Client: How does a nanobody grip a surface where oily side chains lie among hydroxyls and exposed backbone? The target is a hydrophobin from Puccinia striiformis.

Target sequence: MASIKIFSLFVAIALQGQAVLGQSCASKDFSQSVCGLVTFEGSKPVKFEVQLAEVDSSGQFSCDQQLTKMCCATDFKLGQTAKTQLVSVDLANFGTTCSTTTLKT

Starting nanobody: QVQLQESGGGLVQAGGSLRLSCAVSGSNPSFDVRGWYRQAPGKQREFVASISKTGTTDYRDSVKGRFTISRDNAKNTVYLQMNSLKPEDTAVYYCNAIYLDSRGYGPGQIYWGQGTQVTVSS

Here is the predicted structure of the unmutated complex.
Amino acid sequence: MASIKIFSLFVAIALQGQAVLGQSCASKDFSQSVCGLVTFEGSKPVKFEVQLAEVDSSGQFSCDQQLTKMCCATDFKLGQTAKTQLVSVDLANFGTTCSTTTLKT
Amino acid sequence: QVQLQESGGGLVQAGGSLRLSCAVSGSNPSFDVRGWYRQAPGKQREFVASISKTGTTDYRDSVKGRFTISRDNAKNTVYLQMNSLKPEDTAVYYCNAIYLDSRGYGPGQIYWGQGTQVTVSS
């Protein structure tokens, strides 16, 4: 019966593929994994919100489709509320304290 | 790797003008939003101006009528024309470029330049 061999191979390929495509906040200075949302009025960013992401054992995380993976500075103070919901943070943190360019693959 | 490079900063007397440029190297010319920000010593970085892919512009209230953001898609370059400069405009000016995700929600990627110093003497 060839089905058992095909199933085992399929599972191994899927797990291997997932590990290659993951993203993480592995930088020492930008180690907080967050899911961010920036709201625009016209071309101006006017609101920045973040939620702490759940990080797996390999350091990788995911965000809901409408949110953007970001890394925040290790010393950036996020309260406990950020663990369970989006919280507003000062817009000055957008692209500086929290950014997309510090993600590692 | 995408890199942004500002130029055109310098020392100018109050009432004078400067034109800042922000060129992009090594990348896709079709960003969704381009912007200018500034940071004075001891202050947080603040929004100055932005321009969307479709040409919508936005300005900080204190620079409206004095500053003009524009772009040249062929050169993949964004400009900030700064007229009637005041000492309070003294800051390091940074450009940025934003790709939105494919569904238009939030930034997919954000790039910043290194900054150019603008000093307006009284």

Consultant: It has to cover the oily parts while giving buried polar groups hydrogen-bond partners. Initially, the binder's CDR3 lies against target Val38, Phe40 and Phe94, while CDR2 hydrogen-bonds to target Ser43. Every structure here, and every gain or loss, is a computed estimate rather than a measurement.

Client: What does P107V/G108F/I110D do in CDR3?

Consultant: It is expected to enhance affinity greatly and becomes the baseline. Where Gly108 only grazed the target, Phe108 contacts its Val38, Thr68, Met70, Phe94 and Thr100, and takes over Pro107's backbone bond to Thr68. Val107 meets target Gln66. Asp110 keeps isoleucine's contact with Phe94 and adds hydrogen bonds to target Ser99 and Thr100. Both burial and polar pairing plausibly contribute.

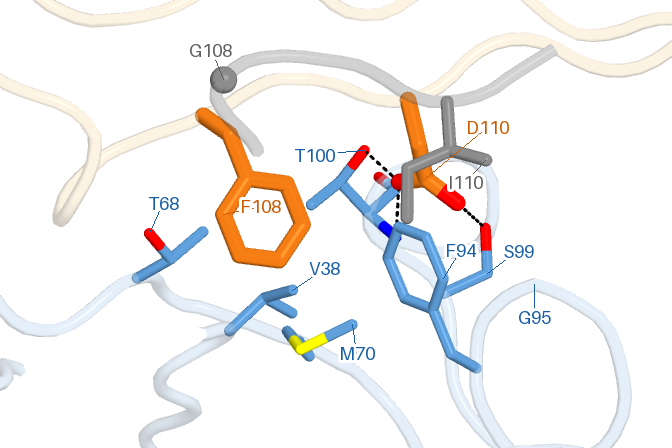
G108F and I110D are shown near target Val38, Met70, Phe94 and Thr100, with old side chains gray, new ones orange and target residues blue. The close-ups each come from a single predicted structure, whose polar contacts are dashed; the text follows the consensus of the predictions, so the two can differ.

Client: And V107L/D110S?

Consultant: Expected affinity falls sharply. Leu107 loses valine's contact with target Gln66. Ser110 still touches target Phe94 but makes none of aspartate's hydrogen bonds to Ser99 and Thr100, perhaps because it is too short.

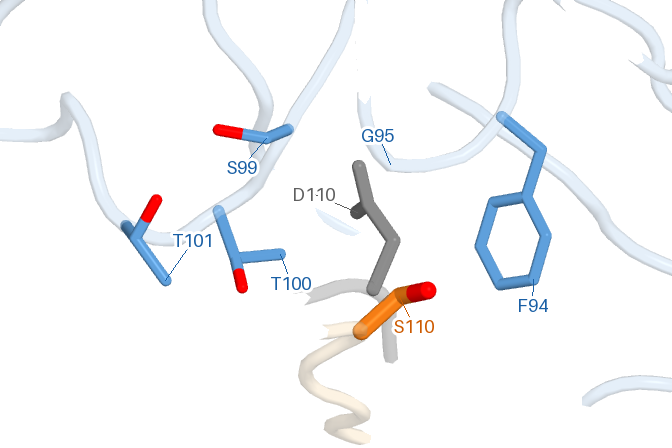
D110S is shown beside target Phe94, Ser99 and Thr100.

Client: What about S50N/D58N/F108K?

Consultant: This variant is expected to reduce affinity greatly, and has no reliable placement on the target. In the baseline, CDR2's Ser50 and Asp58 both hydrogen-bond to target Ser43. Asparagines may upset that arrangement, while Lys108 would bring charge to a largely nonpolar patch.

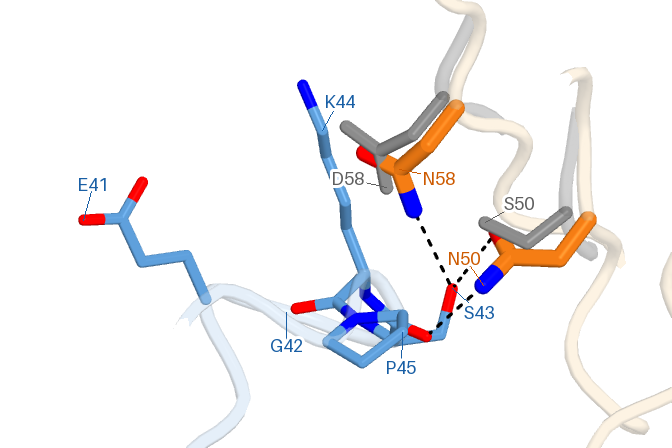
S50N and D58N appear with target Gly42, Ser43 and Lys44.

Client: How does F108Y/Q109S/D110N fare?

Consultant: A large reduction in affinity is predicted, with the binding geometry uncertain. Tyrosine adds a hydroxyl to the ring that contacts target Met70 and Phe94. Asparagine swaps one of Asp110's accepting oxygens for a donor near target Ser99 and Thr100. Either could matter, and although Gln109 only brushes the target, its mutation cannot be excluded.

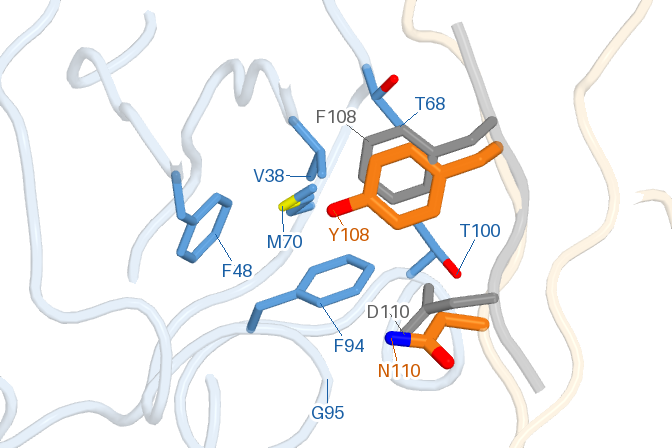
F108Y and D110N are drawn with target Val38, Met70, Phe94 and Thr100.

Client: What happens with S50R/G106K/D110K?

Consultant: It is expected to reduce affinity severely. No dependable complex emerges, but long cationic side chains probably fit poorly where Ser50 bonds to target Ser43 and Asp110 to target Thr100. Lys106 also removes a flexible glycine from CDR3.

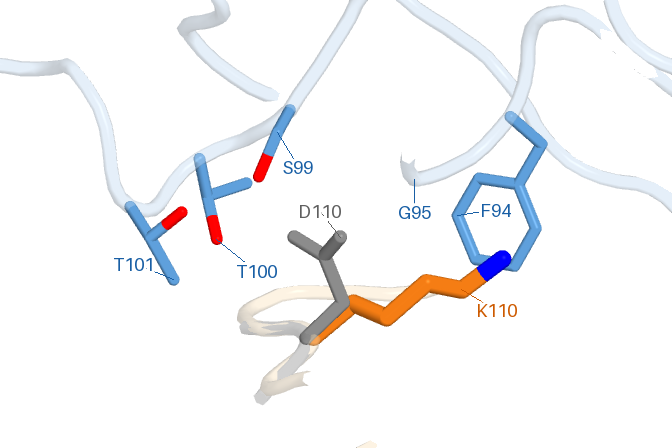
D110K is overlaid on the baseline pose near target Phe94, Ser99 and Thr100.

Client: And G104N/Y105P, also in CDR3?

Consultant: This pair is expected to enhance affinity and is carried forward as the baseline. Asn104 hydrogen-bonds to target Gln66, where glycine had no steady partner. Position 105 makes only glancing contact before and after, and binder Leu100 leaves target Phe40. The new bond may help, or proline may stiffen the loop favorably.

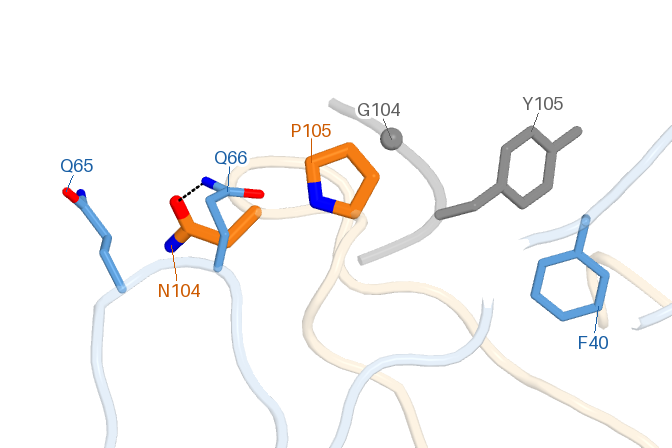
G104N and Y105P are shown with target Phe40, Gln65 and Gln66.

Client: What comes of S50K/I98Y/G106V?

Consultant: Predicted affinity drops steeply, and the binder's position becomes unclear. All three mutations add bulk at contact points: Ser50 at target Ser43, Ile98 at target Phe40 and Phe94, and Gly106, whose backbone now bonds to target Thr68. Crowding is a reasonable guess.

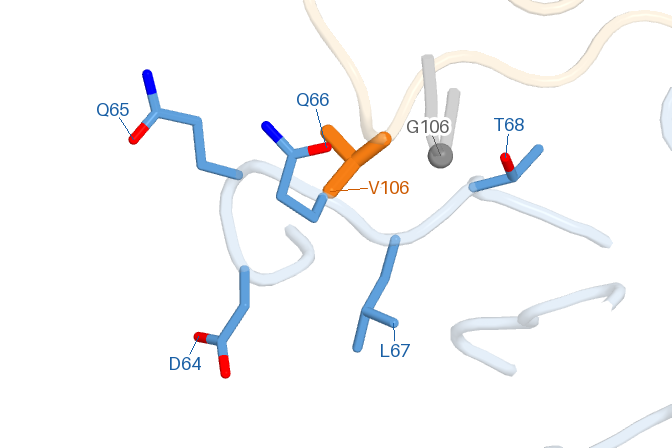
G106V is laid onto the baseline pose beside target Gln66, Leu67 and Thr68.

Client: How about G106L/D110L?

Consultant: The variant is expected to reduce affinity greatly, leaving no trustworthy contacts to inspect. Leucine cannot reproduce Asp110's side-chain hydrogen bonding with target Thr100, and at 106 it may disturb the backbone's approach to target Thr68.

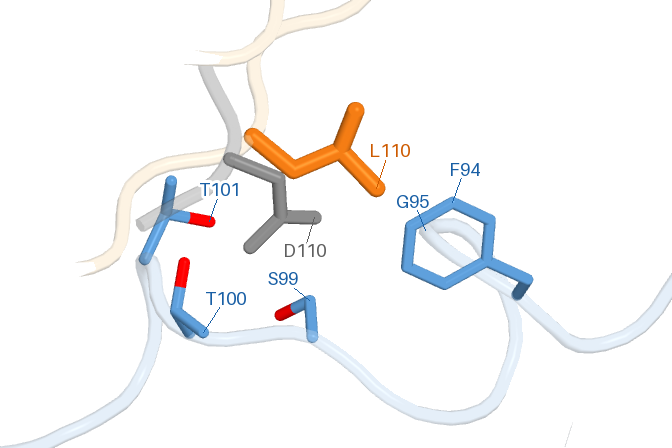
D110L appears beside target Phe94, Ser99 and Thr100.

Client: What does P29S/S52N do in CDR1 and CDR2?

Consultant: Enhanced affinity is expected, so this becomes the baseline. Asn52 rests against target Ser43, which serine hardly reached. Binder Val33 shifts from Ser43 to target Phe40, and binder Thr56 gains contact with target Gly42. A snugger fit may explain the gain, though position 29, without steady contact in either form, could act indirectly.

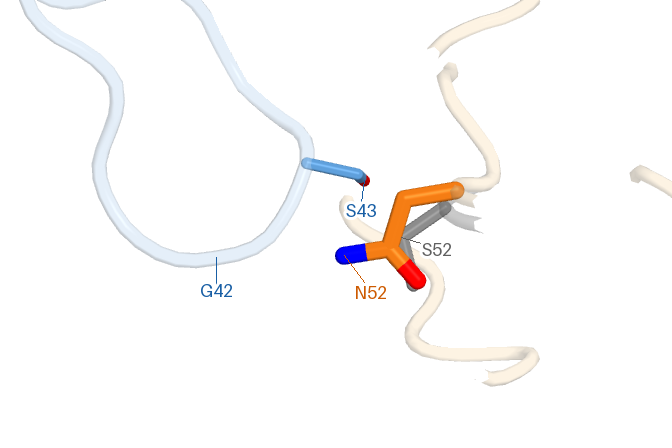
S52N is shown with target Gly42 and Ser43.

Client: And G106P/F108L?

Consultant: The prediction is a large loss of affinity, with no settled binding mode. Proline restricts the backbone and lacks an amide hydrogen, which could disrupt Gly106's bond to target Thr68. Leucine remains hydrophobic but may not span target Val38, Met70 and Phe94 as the ring does.

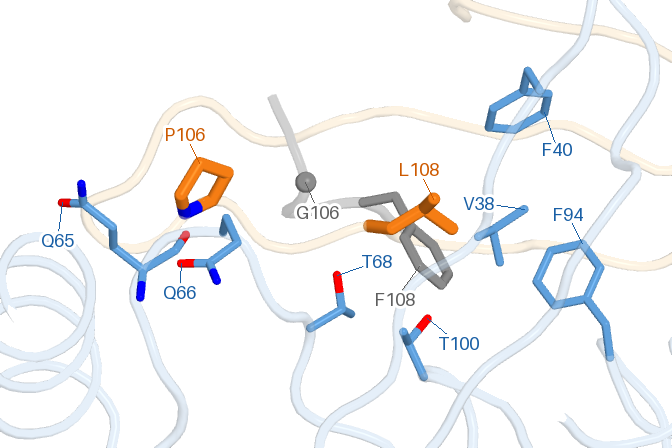
G106P and F108L are superimposed on the baseline pose near target Val38, Thr68 and Phe94.

Client: What about V33A/I98L?

Consultant: These modest mutations are expected to reduce affinity greatly. Ala33 loses valine's contact with target Phe40, while Leu98 keeps Phe40 but loses target Phe94. Reach and branching seem to matter against these rings, beyond hydrophobicity alone.

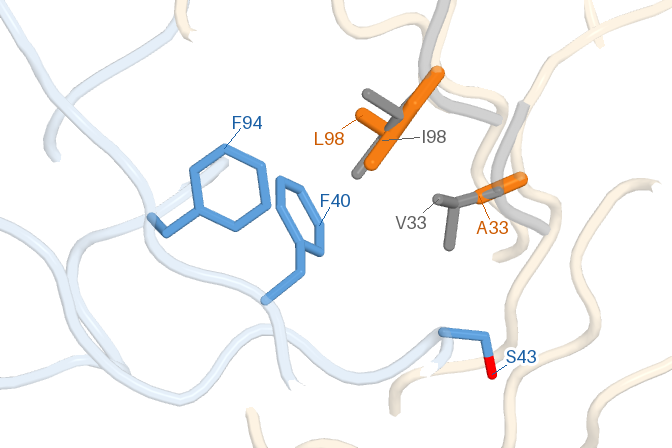
V33A and I98L are drawn with target Phe40, Ser43 and Phe94.

Client: How does N52S/D110I compare?

Consultant: Expected affinity is far lower. Both mutations restore starting residues. Ser52 again only skims target Ser43. Ile110 contacts target Phe94 and Gly95 and keeps its backbone bond to Thr100, but loses aspartate's other hydrogen bonds. Since Phe108 remains, the ring alone apparently cannot account for the gains so far.

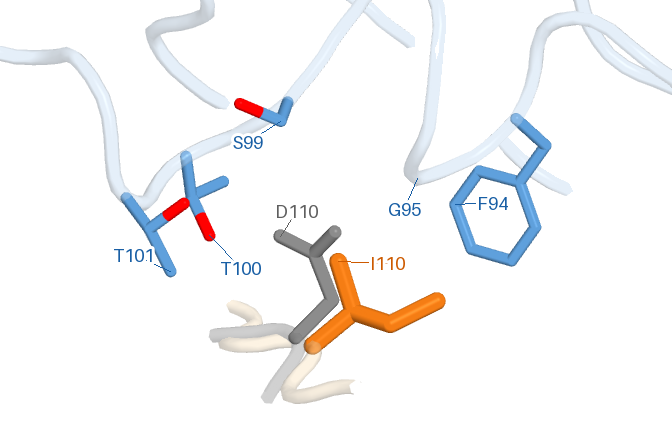
D110I is shown near target Phe94, Gly95 and Thr100.

Client: And G106R/D110E?

Consultant: This is expected to reduce affinity. Arg106 keeps the backbone bond to target Thr68 and adds contacts with Leu37 and Gln66. Glu110 preserves the bonds to target Thr100 but not to Ser99, and binder Trp112 loses target Phe94. Keeping a carboxylate may limit the damage, while its longer reach alters the fit.

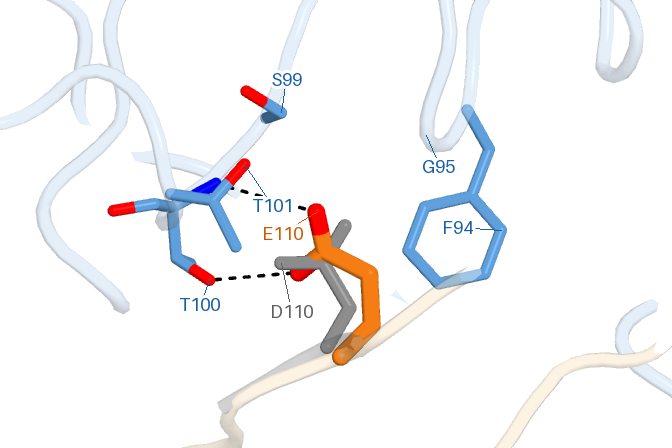
D110E appears with target Phe94, Gly95, Ser99 and Thr100.

Client: What follows from V33P/D58F?

Consultant: A steep reduction in affinity is expected, and the complex is too uncertain to read. Phenylalanine cannot replace Asp58's side-chain hydrogen bonds to target Ser43 and the Lys44 backbone. Proline may also distort CDR1 where Val33 meets target Phe40.

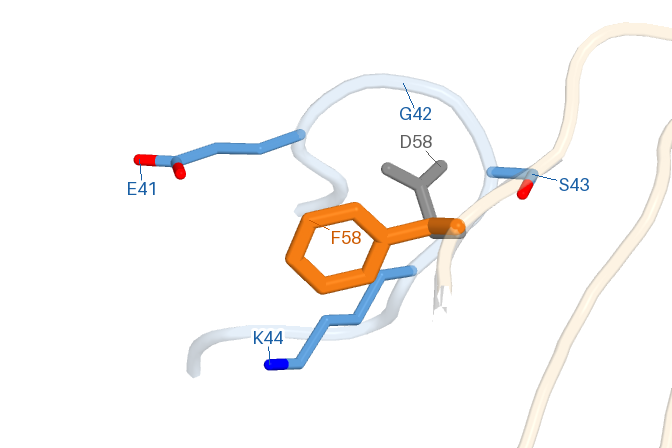
D58F is placed on the baseline pose beside target Ser43 and Lys44.

Client: And V33Y/F108S?

Consultant: It is expected to reduce affinity greatly, with no convincing docked arrangement. Serine would leave most of Phe108's patch uncovered, while tyrosine may be too large for valine's place against target Phe40.

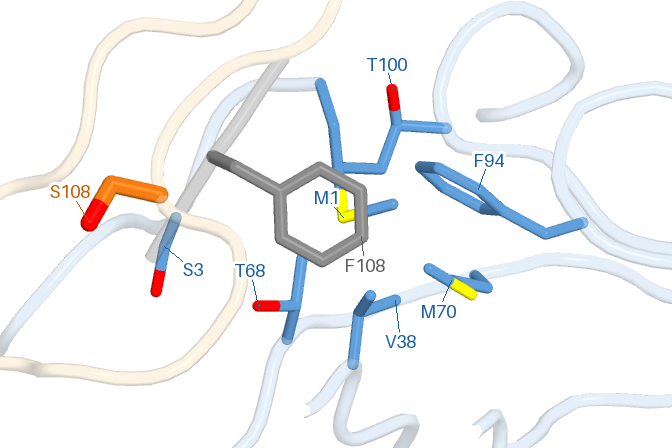
F108S is drawn with target Val38, Met70 and Phe94.

Client: What does I98V/F108N do?

Consultant: Predicted affinity is much reduced. The shorter Val98 scarcely reaches target Phe40 and Phe94. Asn108 gives up the ring's packing and only grazes target Thr68 and Thr100, and binder Gly106 loses its bond to Thr68. The hydrophobic center appears to loosen.

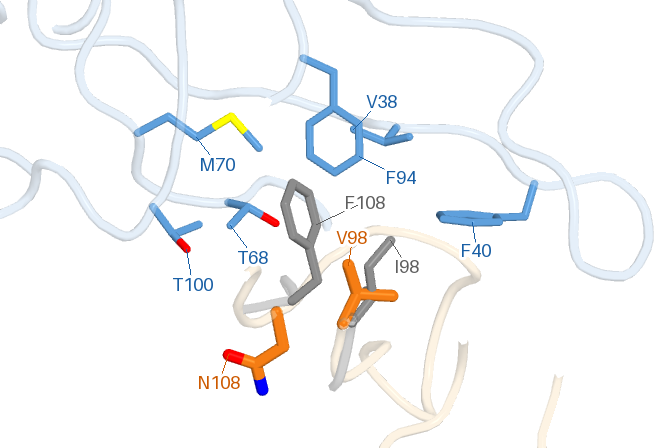
I98V and F108N are shown with target Phe40, Thr68, Phe94 and Thr100.

Client: Which design comes out best overall?

Consultant: The one carrying P29S/S52N/G104N/Y105P/P107V/G108F/I110D, which together are expected to enhance affinity greatly over the start.

Final sequence: QVQLQESGGGLVQAGGSLRLSCAVSGSNSSFDVRGWYRQAPGKQREFVASINKTGTTDYRDSVKGRFTISRDNAKNTVYLQMNSLKPEDTAVYYCNAIYLDSRNPGVFQDYWGQGTQVTVSS

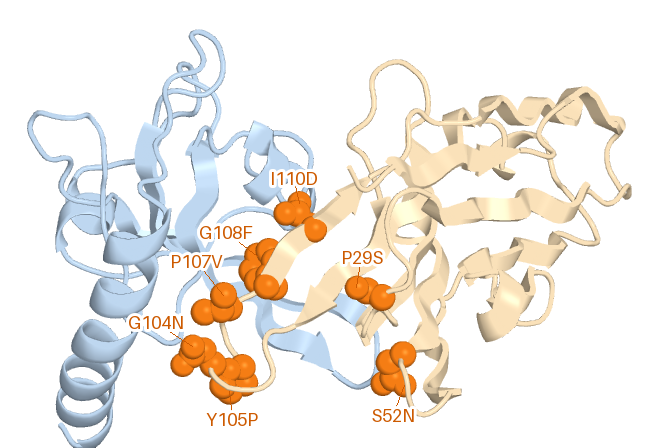
The final complex shows the target in pale blue and the binder in pale orange, with side chains that differ from the start as orange spheres.

Client: So what does this target want from a binder?

Consultant: The predictions favor a closely fitted hydrophobic center: binder Phe108 over target Val38, Met70 and Phe94, with beta-branched Ile98 against target Phe40 and Phe94, and Val33 against Phe40. Around it they favor compact polar groups: Asp110 for target Ser99 and Thr100, and Ser50, Asn52 and Asp58 around target Ser43. The backbones of Gly106 and Phe108 pair with target Thr68, while framework Phe47 and Trp112 add packing. Asn104 and Pro105 are favored as a pair, though neither holds a steady contact in the final model.

They disfavor shrinking the central side chains or making them polar, putting bulky residues at 50 or 58, and replacing Asp110 or Gly106. Every variant combines mutations, so these individual preferences remain inferences.